Scientist: The target is a Sigma 54 modulation/S30EA-like ribosomal protein from Actinocorallia, possibly one domain of it.

Target sequence: MGPVTVHPGNRITPAMAAHAEARVAELLDGLGEPVLDATVRLSVLPDRGLPRPARARVSVRLRGRRVRAHAQAASPHGAVELMRARLAERLLRLG

Starting binder: MVKISKKEFDKLEDELMAAFDDDDPKGAHEVFLEMIEKVLDDGEYESFKARAMQYLNNGKYNYLMQLIDVKYEEVKKVFRANQ

The two are predicted to dock like this:
């Protein structure tokens, strides 16, 4: 399993960043190929009228390719979980 | 009627995710319009295009990105149902 780096943005607590790290690391630990690095960007968009202001993005570097996923949700927790689900979906297509 | 191969669809998905990763709402919009055009019917395409244009014309790029993110689930479902 390779390193997972979380870049918390606006209104993201350290606890939420740690949660995101753990959830992505758990998924990547089960992957059958080397992960060179993985980056998660997590933030709450500033527009108060936006229904899904929490945003999570992930980019996973594998040997010779990169897999990305994106999600928006009403909360940072929801965005992390949806992003993780989408990442898993895209990784299965590659593996 | 779906008008795109799996290989072409996967390439567009990669481009869409890259545009999201780069914080490029206009790029995401352009890629996604091609996805909708080739996967959903003309009525769905025109409906989405009109709504997306309202956000573009008003500079509401975060709303545009969210509209795309939400609609993307439907596009994936339709594509997979027709493989």
């Amino acid at each position: 399993m390779g390193p997972v780096t979380v870049h918390p943005g606006n209104r993201i607590t350290p606890a939420m960043a740690a949660h995101a790290e753990a959830r992505v690391a758990e998924l990547l630990d089960g992957l059958g190929e080397p992960v060179l690095d993985a980056t998660v960007r997590l933030s709450v968009l500033p527009d108060r009228g936006l229904p899904r202001p929490a945003r999570a993005r992930v980019s996973v570097r594998l040997r010779g390719r990169r897999v990305r996923a994106h999600a928006q949700a009403a909360s940072p927790h929801g965005a992390v979980e949806l992003m993780r689900a989408r990442l898993a979906e895209r990784l299965l297509r590659l593996g | 009627m779906v008008k795109i191969s799996k290989k072409e669809f996967d390439k567009l998905e990669d481009e869409l995710m890259a545009a999201f990763d780069d914080d490029d709402p206009k790029g995401a919009h352009e890629v996604f319009l091609e996805m909708i055009e080739k996967v959903l019917d003309d009525g769905e395409y025109e409906s989405f295009k009109a709504r997306a244009m309202q956000y573009l014309n008003n500079g509401k790029y975060n709303y545009l990105m969210q509209l795309i993110d939400v609609k993307y689930e439907e596009v994936k479902k339709v594509f997979r149902a027709n493989q």

Colleague: The structures and binding effects are all computed rather than measured, and could be mistaken.

Scientist: Do E73N and R80D make a better or a worse binder?

Colleague: A worse one, by prediction, so the starting design remains the parent. Both sit on the binder's fourth helix. Asn73 trades a salt bridge with target Arg86 for a hydrogen bond, while Asp80 turns an attraction to target Glu89 into a likely repulsion.

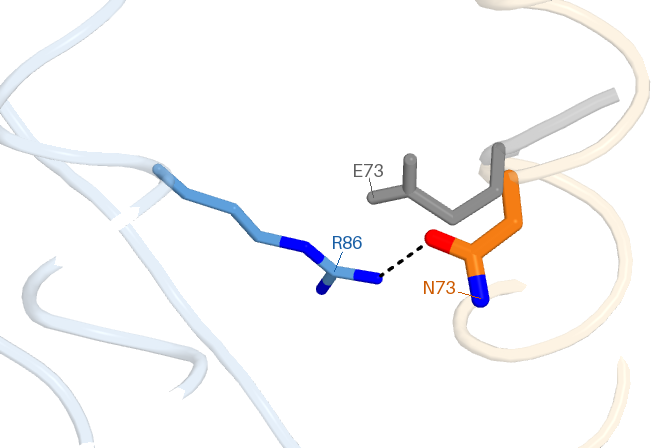
E73N beside target Arg86, with the old side chain gray, the new one orange and target residues blue. Dashes in these pictures mark polar contacts in a single prediction; the text counts only contacts that most of the models share.

Scientist: Do Y63F and Q66H leave affinity intact?

Colleague: Yes, predicted affinity holds, and the parent stays. Phe63 loses the hydrogen bond to target Asp47 but still lies against that loop. His66 gives up a bond to target Arg52's backbone and adds contact with Pro51. Retained packing may be enough here.

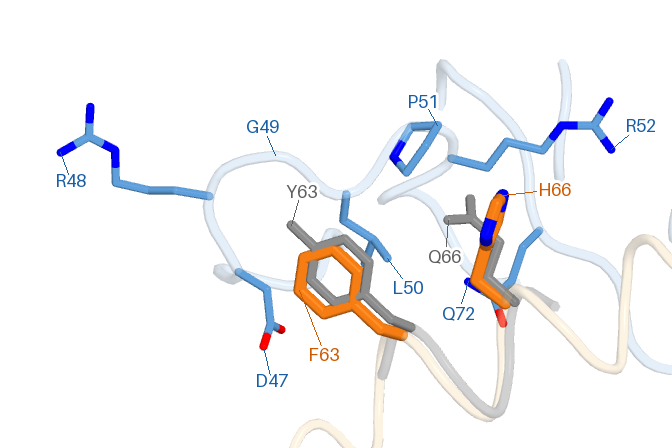
Q66H and Y63F with target loop Asp47 to Arg52.

Scientist: How do D10H, D21Q and E73I alter recognition?

Colleague: Modelled recognition worsens. The first two, on helix one, lose salt bridges to target Arg93 and Arg68, and the third loses one to Arg86. Removing three acids probably suits this arginine-rich surface poorly.

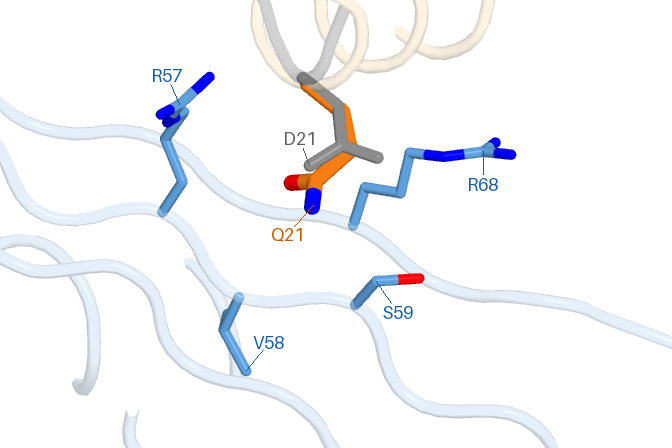
D21Q with target Arg57 to Ser59 and Arg68.

Scientist: Might the variant with E13D, M65N and Q66R bind more poorly?

Colleague: Yes, much poorer binding is expected. Asp13 keeps both salt bridges, and position 65 remains marginal. Arg66 loses hydrogen bonds to target Arg52 and Gln72, while binder Asp69 loses hold of target His70. Those lost bonds may contribute.

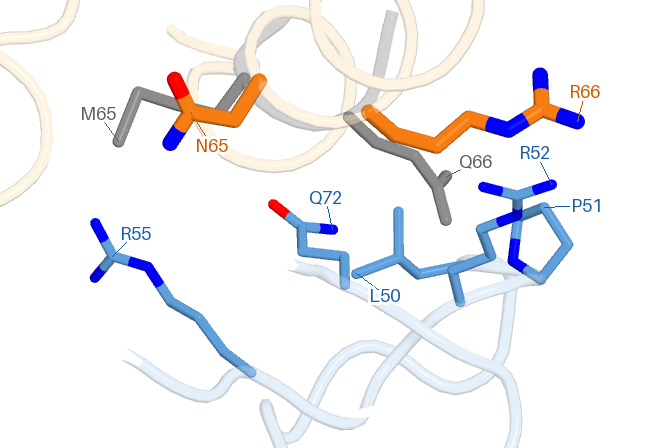
Q66R and M65N with target Leu50 to Arg52, Arg55 and Gln72.

Scientist: Suppose Q66L and K76Y were introduced. What would happen?

Colleague: Binding would probably weaken. Leu66 packs more widely on the target but forms neither of glutamine's hydrogen bonds. Tyr76 rests against target Glu89, where lysine made a salt bridge. The added packing apparently falls short of compensating.

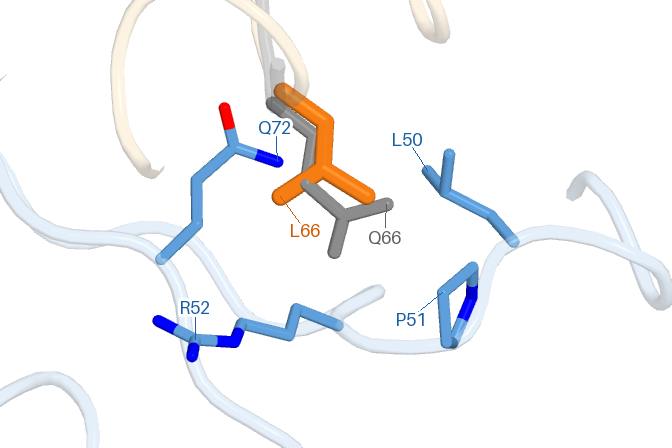
Q66L with target Leu50 to Arg52 and Gln72.

Scientist: Any benefit from Y63R, Q66N and D69S?

Colleague: None; they are a large predicted liability. Arg63 gains a salt bridge to target Asp47, but Asn66 no longer bonds to target Gln72. Ser69 loses aspartate's hydrogen bonds to target His70 and Gln72 and its salt bridge to Arg86, plausibly the heavier cost.

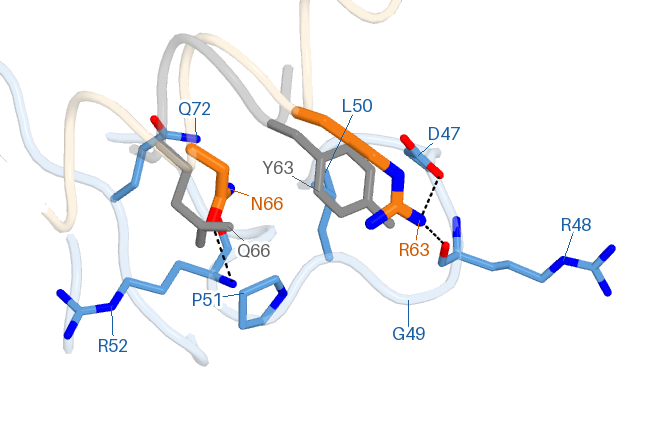
Q66N and Y63R with target Asp47 to Arg52 and Gln72.

Scientist: Is the binder better or worse with F20W and D69Y?

Colleague: Far worse, the predictions say. Trp20 still leans on target His70, its backbone bond moving from Arg57 to Arg55. Tyr69 packs broadly but lacks the links to target His70 and the charge that paired with Arg86. Bulk seems a poor substitute there.

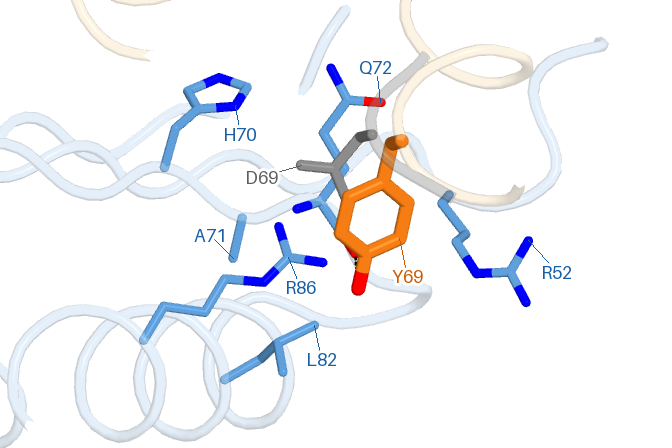
D69Y among target Arg52, His70 to Gln72 and Arg86.

Scientist: Does affinity survive K6H, D14I and Y63S?

Colleague: No, computed affinity drops sharply. Position 6 is peripheral either way. Ile14 forfeits the salt bridge to target Arg90, and little Ser63 only grazes the target loop that tyrosine covered. Either loss could matter.

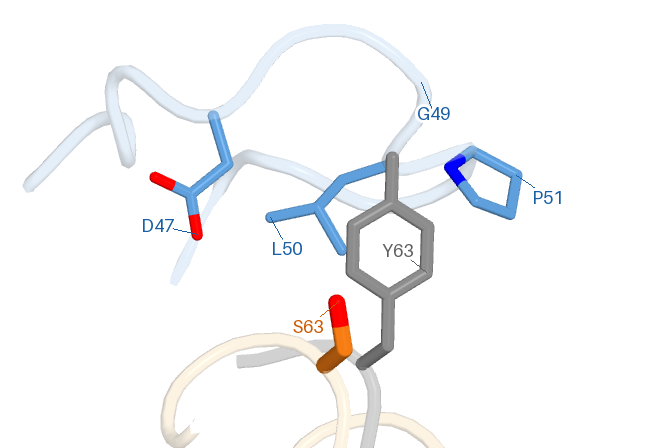
Y63S with target Asp47 and Gly49 to Pro51.

Scientist: What do D21N, Q66L and D69E do to recognition?

Colleague: Predicted recognition worsens greatly. No reliable binding arrangement emerges, so the new contacts are unknown. The mutations remove the charge facing target Arg68, take away glutamine's polar tip and lengthen the acid beside target His70.

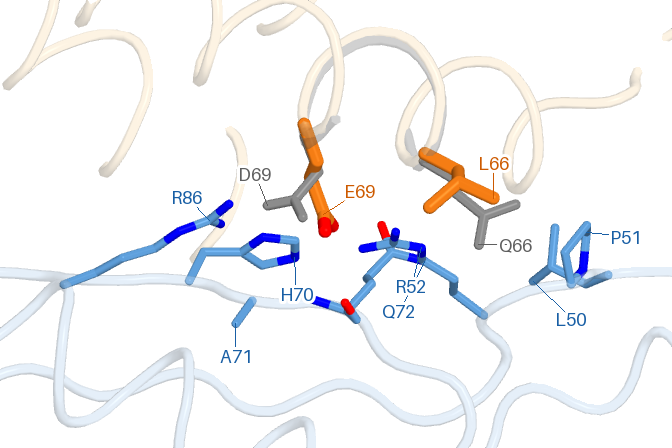
Q66L and D69E laid onto the parent's pose, near target Arg52, His70, Gln72 and Arg86.

Scientist: Might A18S with Y72W bind more poorly?

Colleague: Yes, that is the expectation. Ser18, like alanine, only brushes target Arg68. Trp72 packs against target Arg86, where tyrosine had skimmed Arg90. The contacts don't explain the decline.

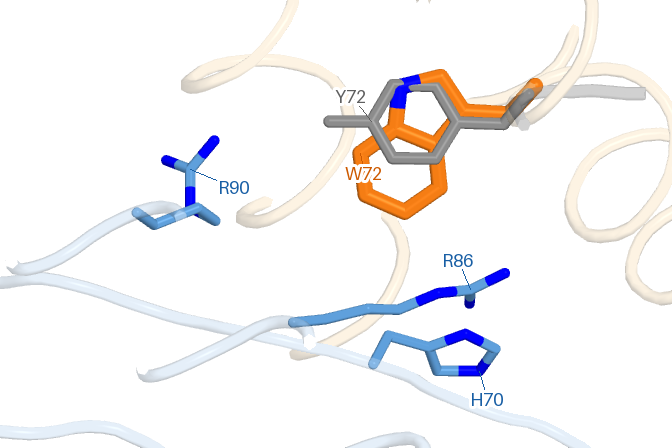
Y72W with target His70, Arg86 and Arg90.

Scientist: Suppose the mutations were N62F, D69K and R80N?

Colleague: Binding would likely weaken severely, and no trustworthy pose is found. The parent's Asn62 touches target Leu45, and its Arg80 pairs with target Glu89. Lys69 reverses a charge that faced target Arg86, a plausible but unproven culprit.

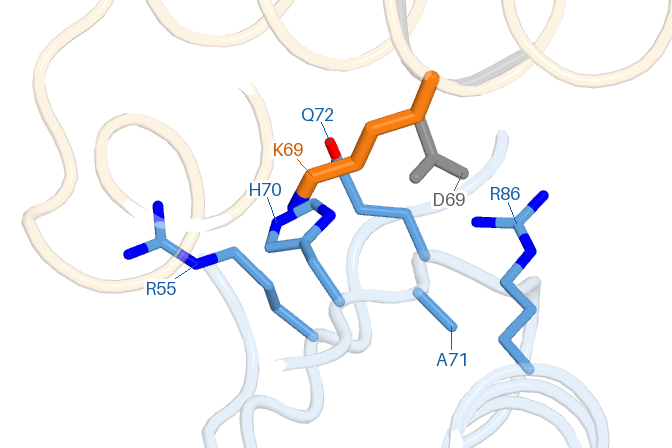
D69K laid onto the parent's pose, near target His70, Gln72 and Arg86.

Scientist: Any benefit from M17E and Y63F?

Colleague: Yes, a predicted benefit, and this variant becomes the parent. Glu17 keeps methionine's packing on target Arg68, Ala69 and Arg90, and adds hydrogen bonds to His70's side chain and backbone. Phe63 lets go of target Asp47 but stays on Gly49 and Leu50. The new bonds are the likelier cause, though M17E never appears alone.

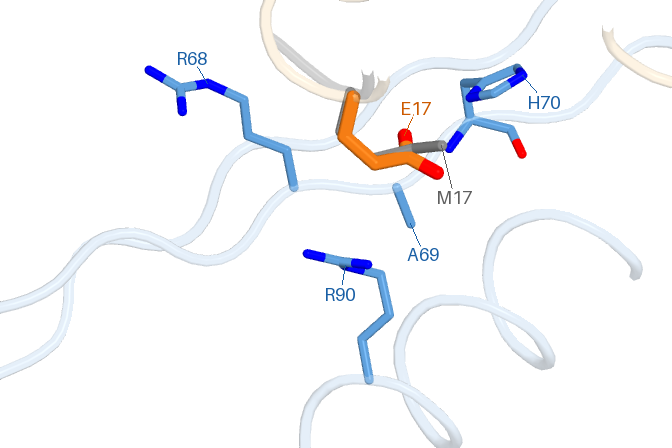
M17E with target Arg68 to His70 and Arg90.

Scientist: Do D21W, E46K and E73Q make that parent better or worse?

Colleague: Better, as modelled, and all three are carried forward. Trp21 gives up the salt bridge to target Arg68 but spreads over the strands at Thr39, Arg41, Arg57 to Ser59 and Arg68, adding a backbone bond to Arg41. A flat ring suits the long stems of arginines, which may explain the gain. Lys46 has no lasting target contact, and Gln73 packs on target Arg86 without the former salt bridge.

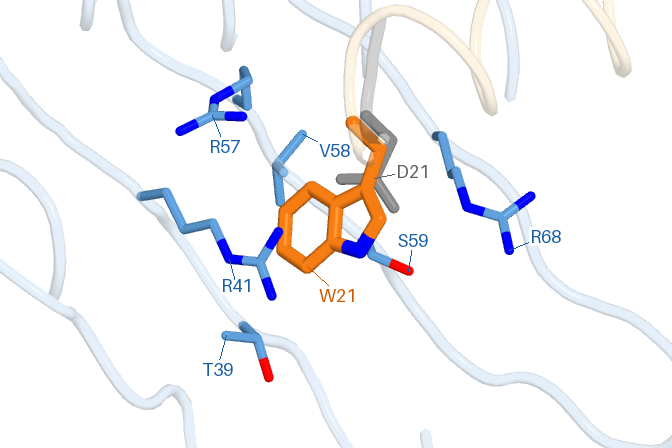
D21W with target Thr39, Arg41, Arg57 to Ser59 and Arg68.

Scientist: Do A18W and D69H preserve affinity?

Colleague: No, predicted affinity falls steeply. Trp18 touches target Arg68, as alanine does. His69 hydrogen-bonds to target His70, Gln72 and Arg86 but loses the salt bridge. Hydrogen bonds alone may not replace a compact acid, although the larger residue at 18 could also hurt.

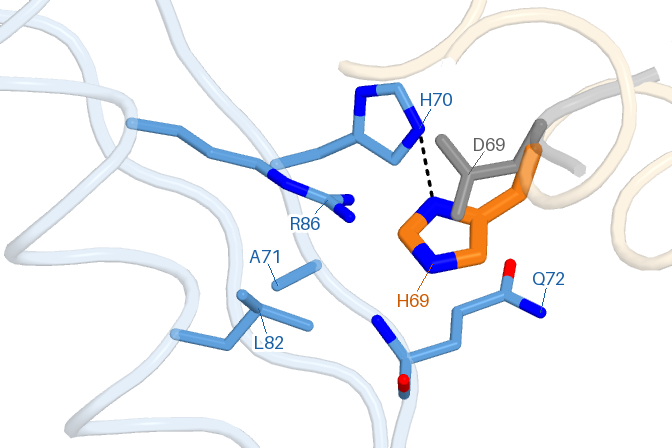
D69H with target His70 to Gln72 and Arg86.

Scientist: How do F20T and Q66R affect recognition?

Colleague: It is essentially unchanged in the prediction, so the parent stays. Thr20 keeps the backbone bond to target Arg57 and the contact with His70. Arg66 loses a hydrogen bond and brings like charge near target Arg52, yet is tolerated. So Q66R need not explain the earlier large drop, though the parent differs now.

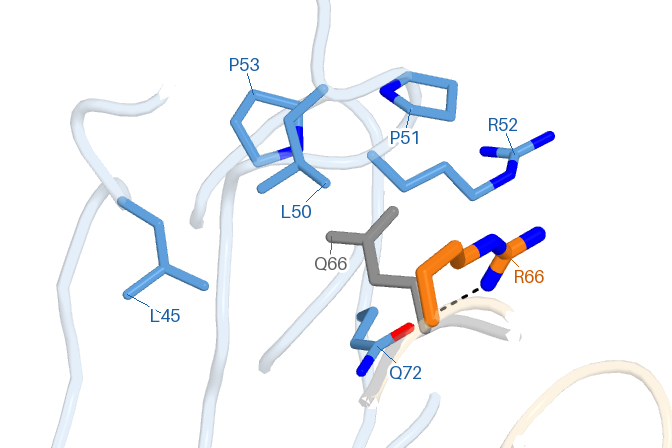
Q66R with target Leu50 to Pro53 and Gln72.

Scientist: Might W21D, F63Y and M65Y bind more poorly?

Colleague: Yes, far more poorly, by prediction. Tyr63 regains its bond to target Asp47, and Tyr65 reaches target Arg55. Asp21 restores the salt bridge to target Arg68 but abandons most of the strand packing, probably the main loss.

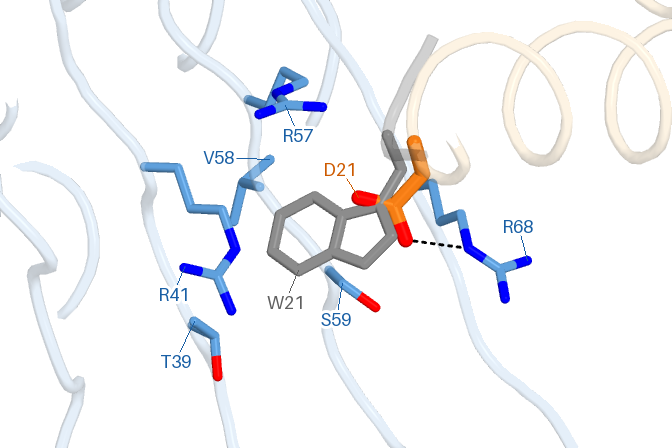
W21D with target Thr39, Arg41, Arg57 to Ser59 and Arg68.

Scientist: And if W21F, F63Y and Q66S were introduced?

Colleague: Probably little change in binding, and the parent stays. Phe21 reproduces tryptophan's contacts, Tyr63 covers the target loop, and Ser66 nearly withdraws from the target. Since F63Y appears here too, suspicion for the previous drop falls on W21D or M65Y.

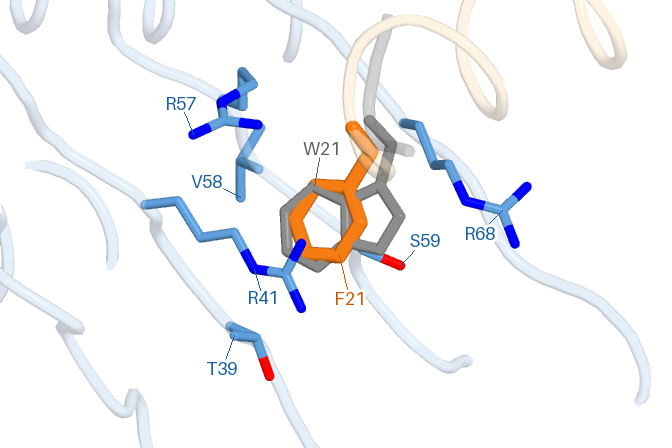
W21F with target Thr39, Arg41, Arg57 to Ser59 and Arg68.

Scientist: Which design is best overall?

Colleague: The one carrying M17E, D21W, E46K, Y63F and E73Q. It is predicted to bind far better than the start, with a confidently modelled interface.

Final binder: MVKISKKEFDKLEDELEAAFWDDDPKGAHEVFLEMIEKVLDDGEYKSFKARAMQYLNNGKYNFLMQLIDVKYQEVKKVFRANQ

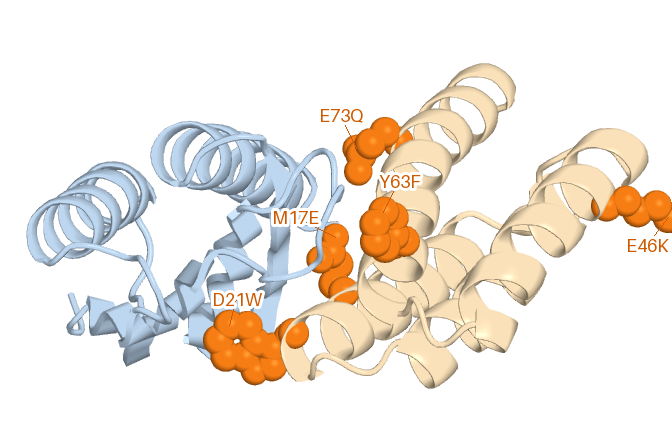
The final complex, with the target pale blue, the binder pale orange and mutated side chains as orange spheres.

Scientist: What does this target want from a binder?

Colleague: Mutations came in groups, so single roles are inferred. On the binder's first helix, the predictions favor an aromatic ring at 21, tryptophan or phenylalanine, across the target's strands, and glutamate at 17 bonding to target His70. Acids at 10, 13 and 14 meet target Arg90 and Arg93.

On the fourth helix, they favor aspartate at 69 beside target His70, Gln72 and Arg86: every variant replacing it fares far worse, even with glutamate. Position 63 suits phenylalanine or tyrosine against target Gly49 and Leu50, and Arg80 pairs with target Glu89. Position 66 is more forgiving, and 73 can do without its charge.

The predictions argue against replacing Asp69, losing the ring at 21 or 63, putting an acid opposite target Glu89, or stripping several salt bridges without new packing in return.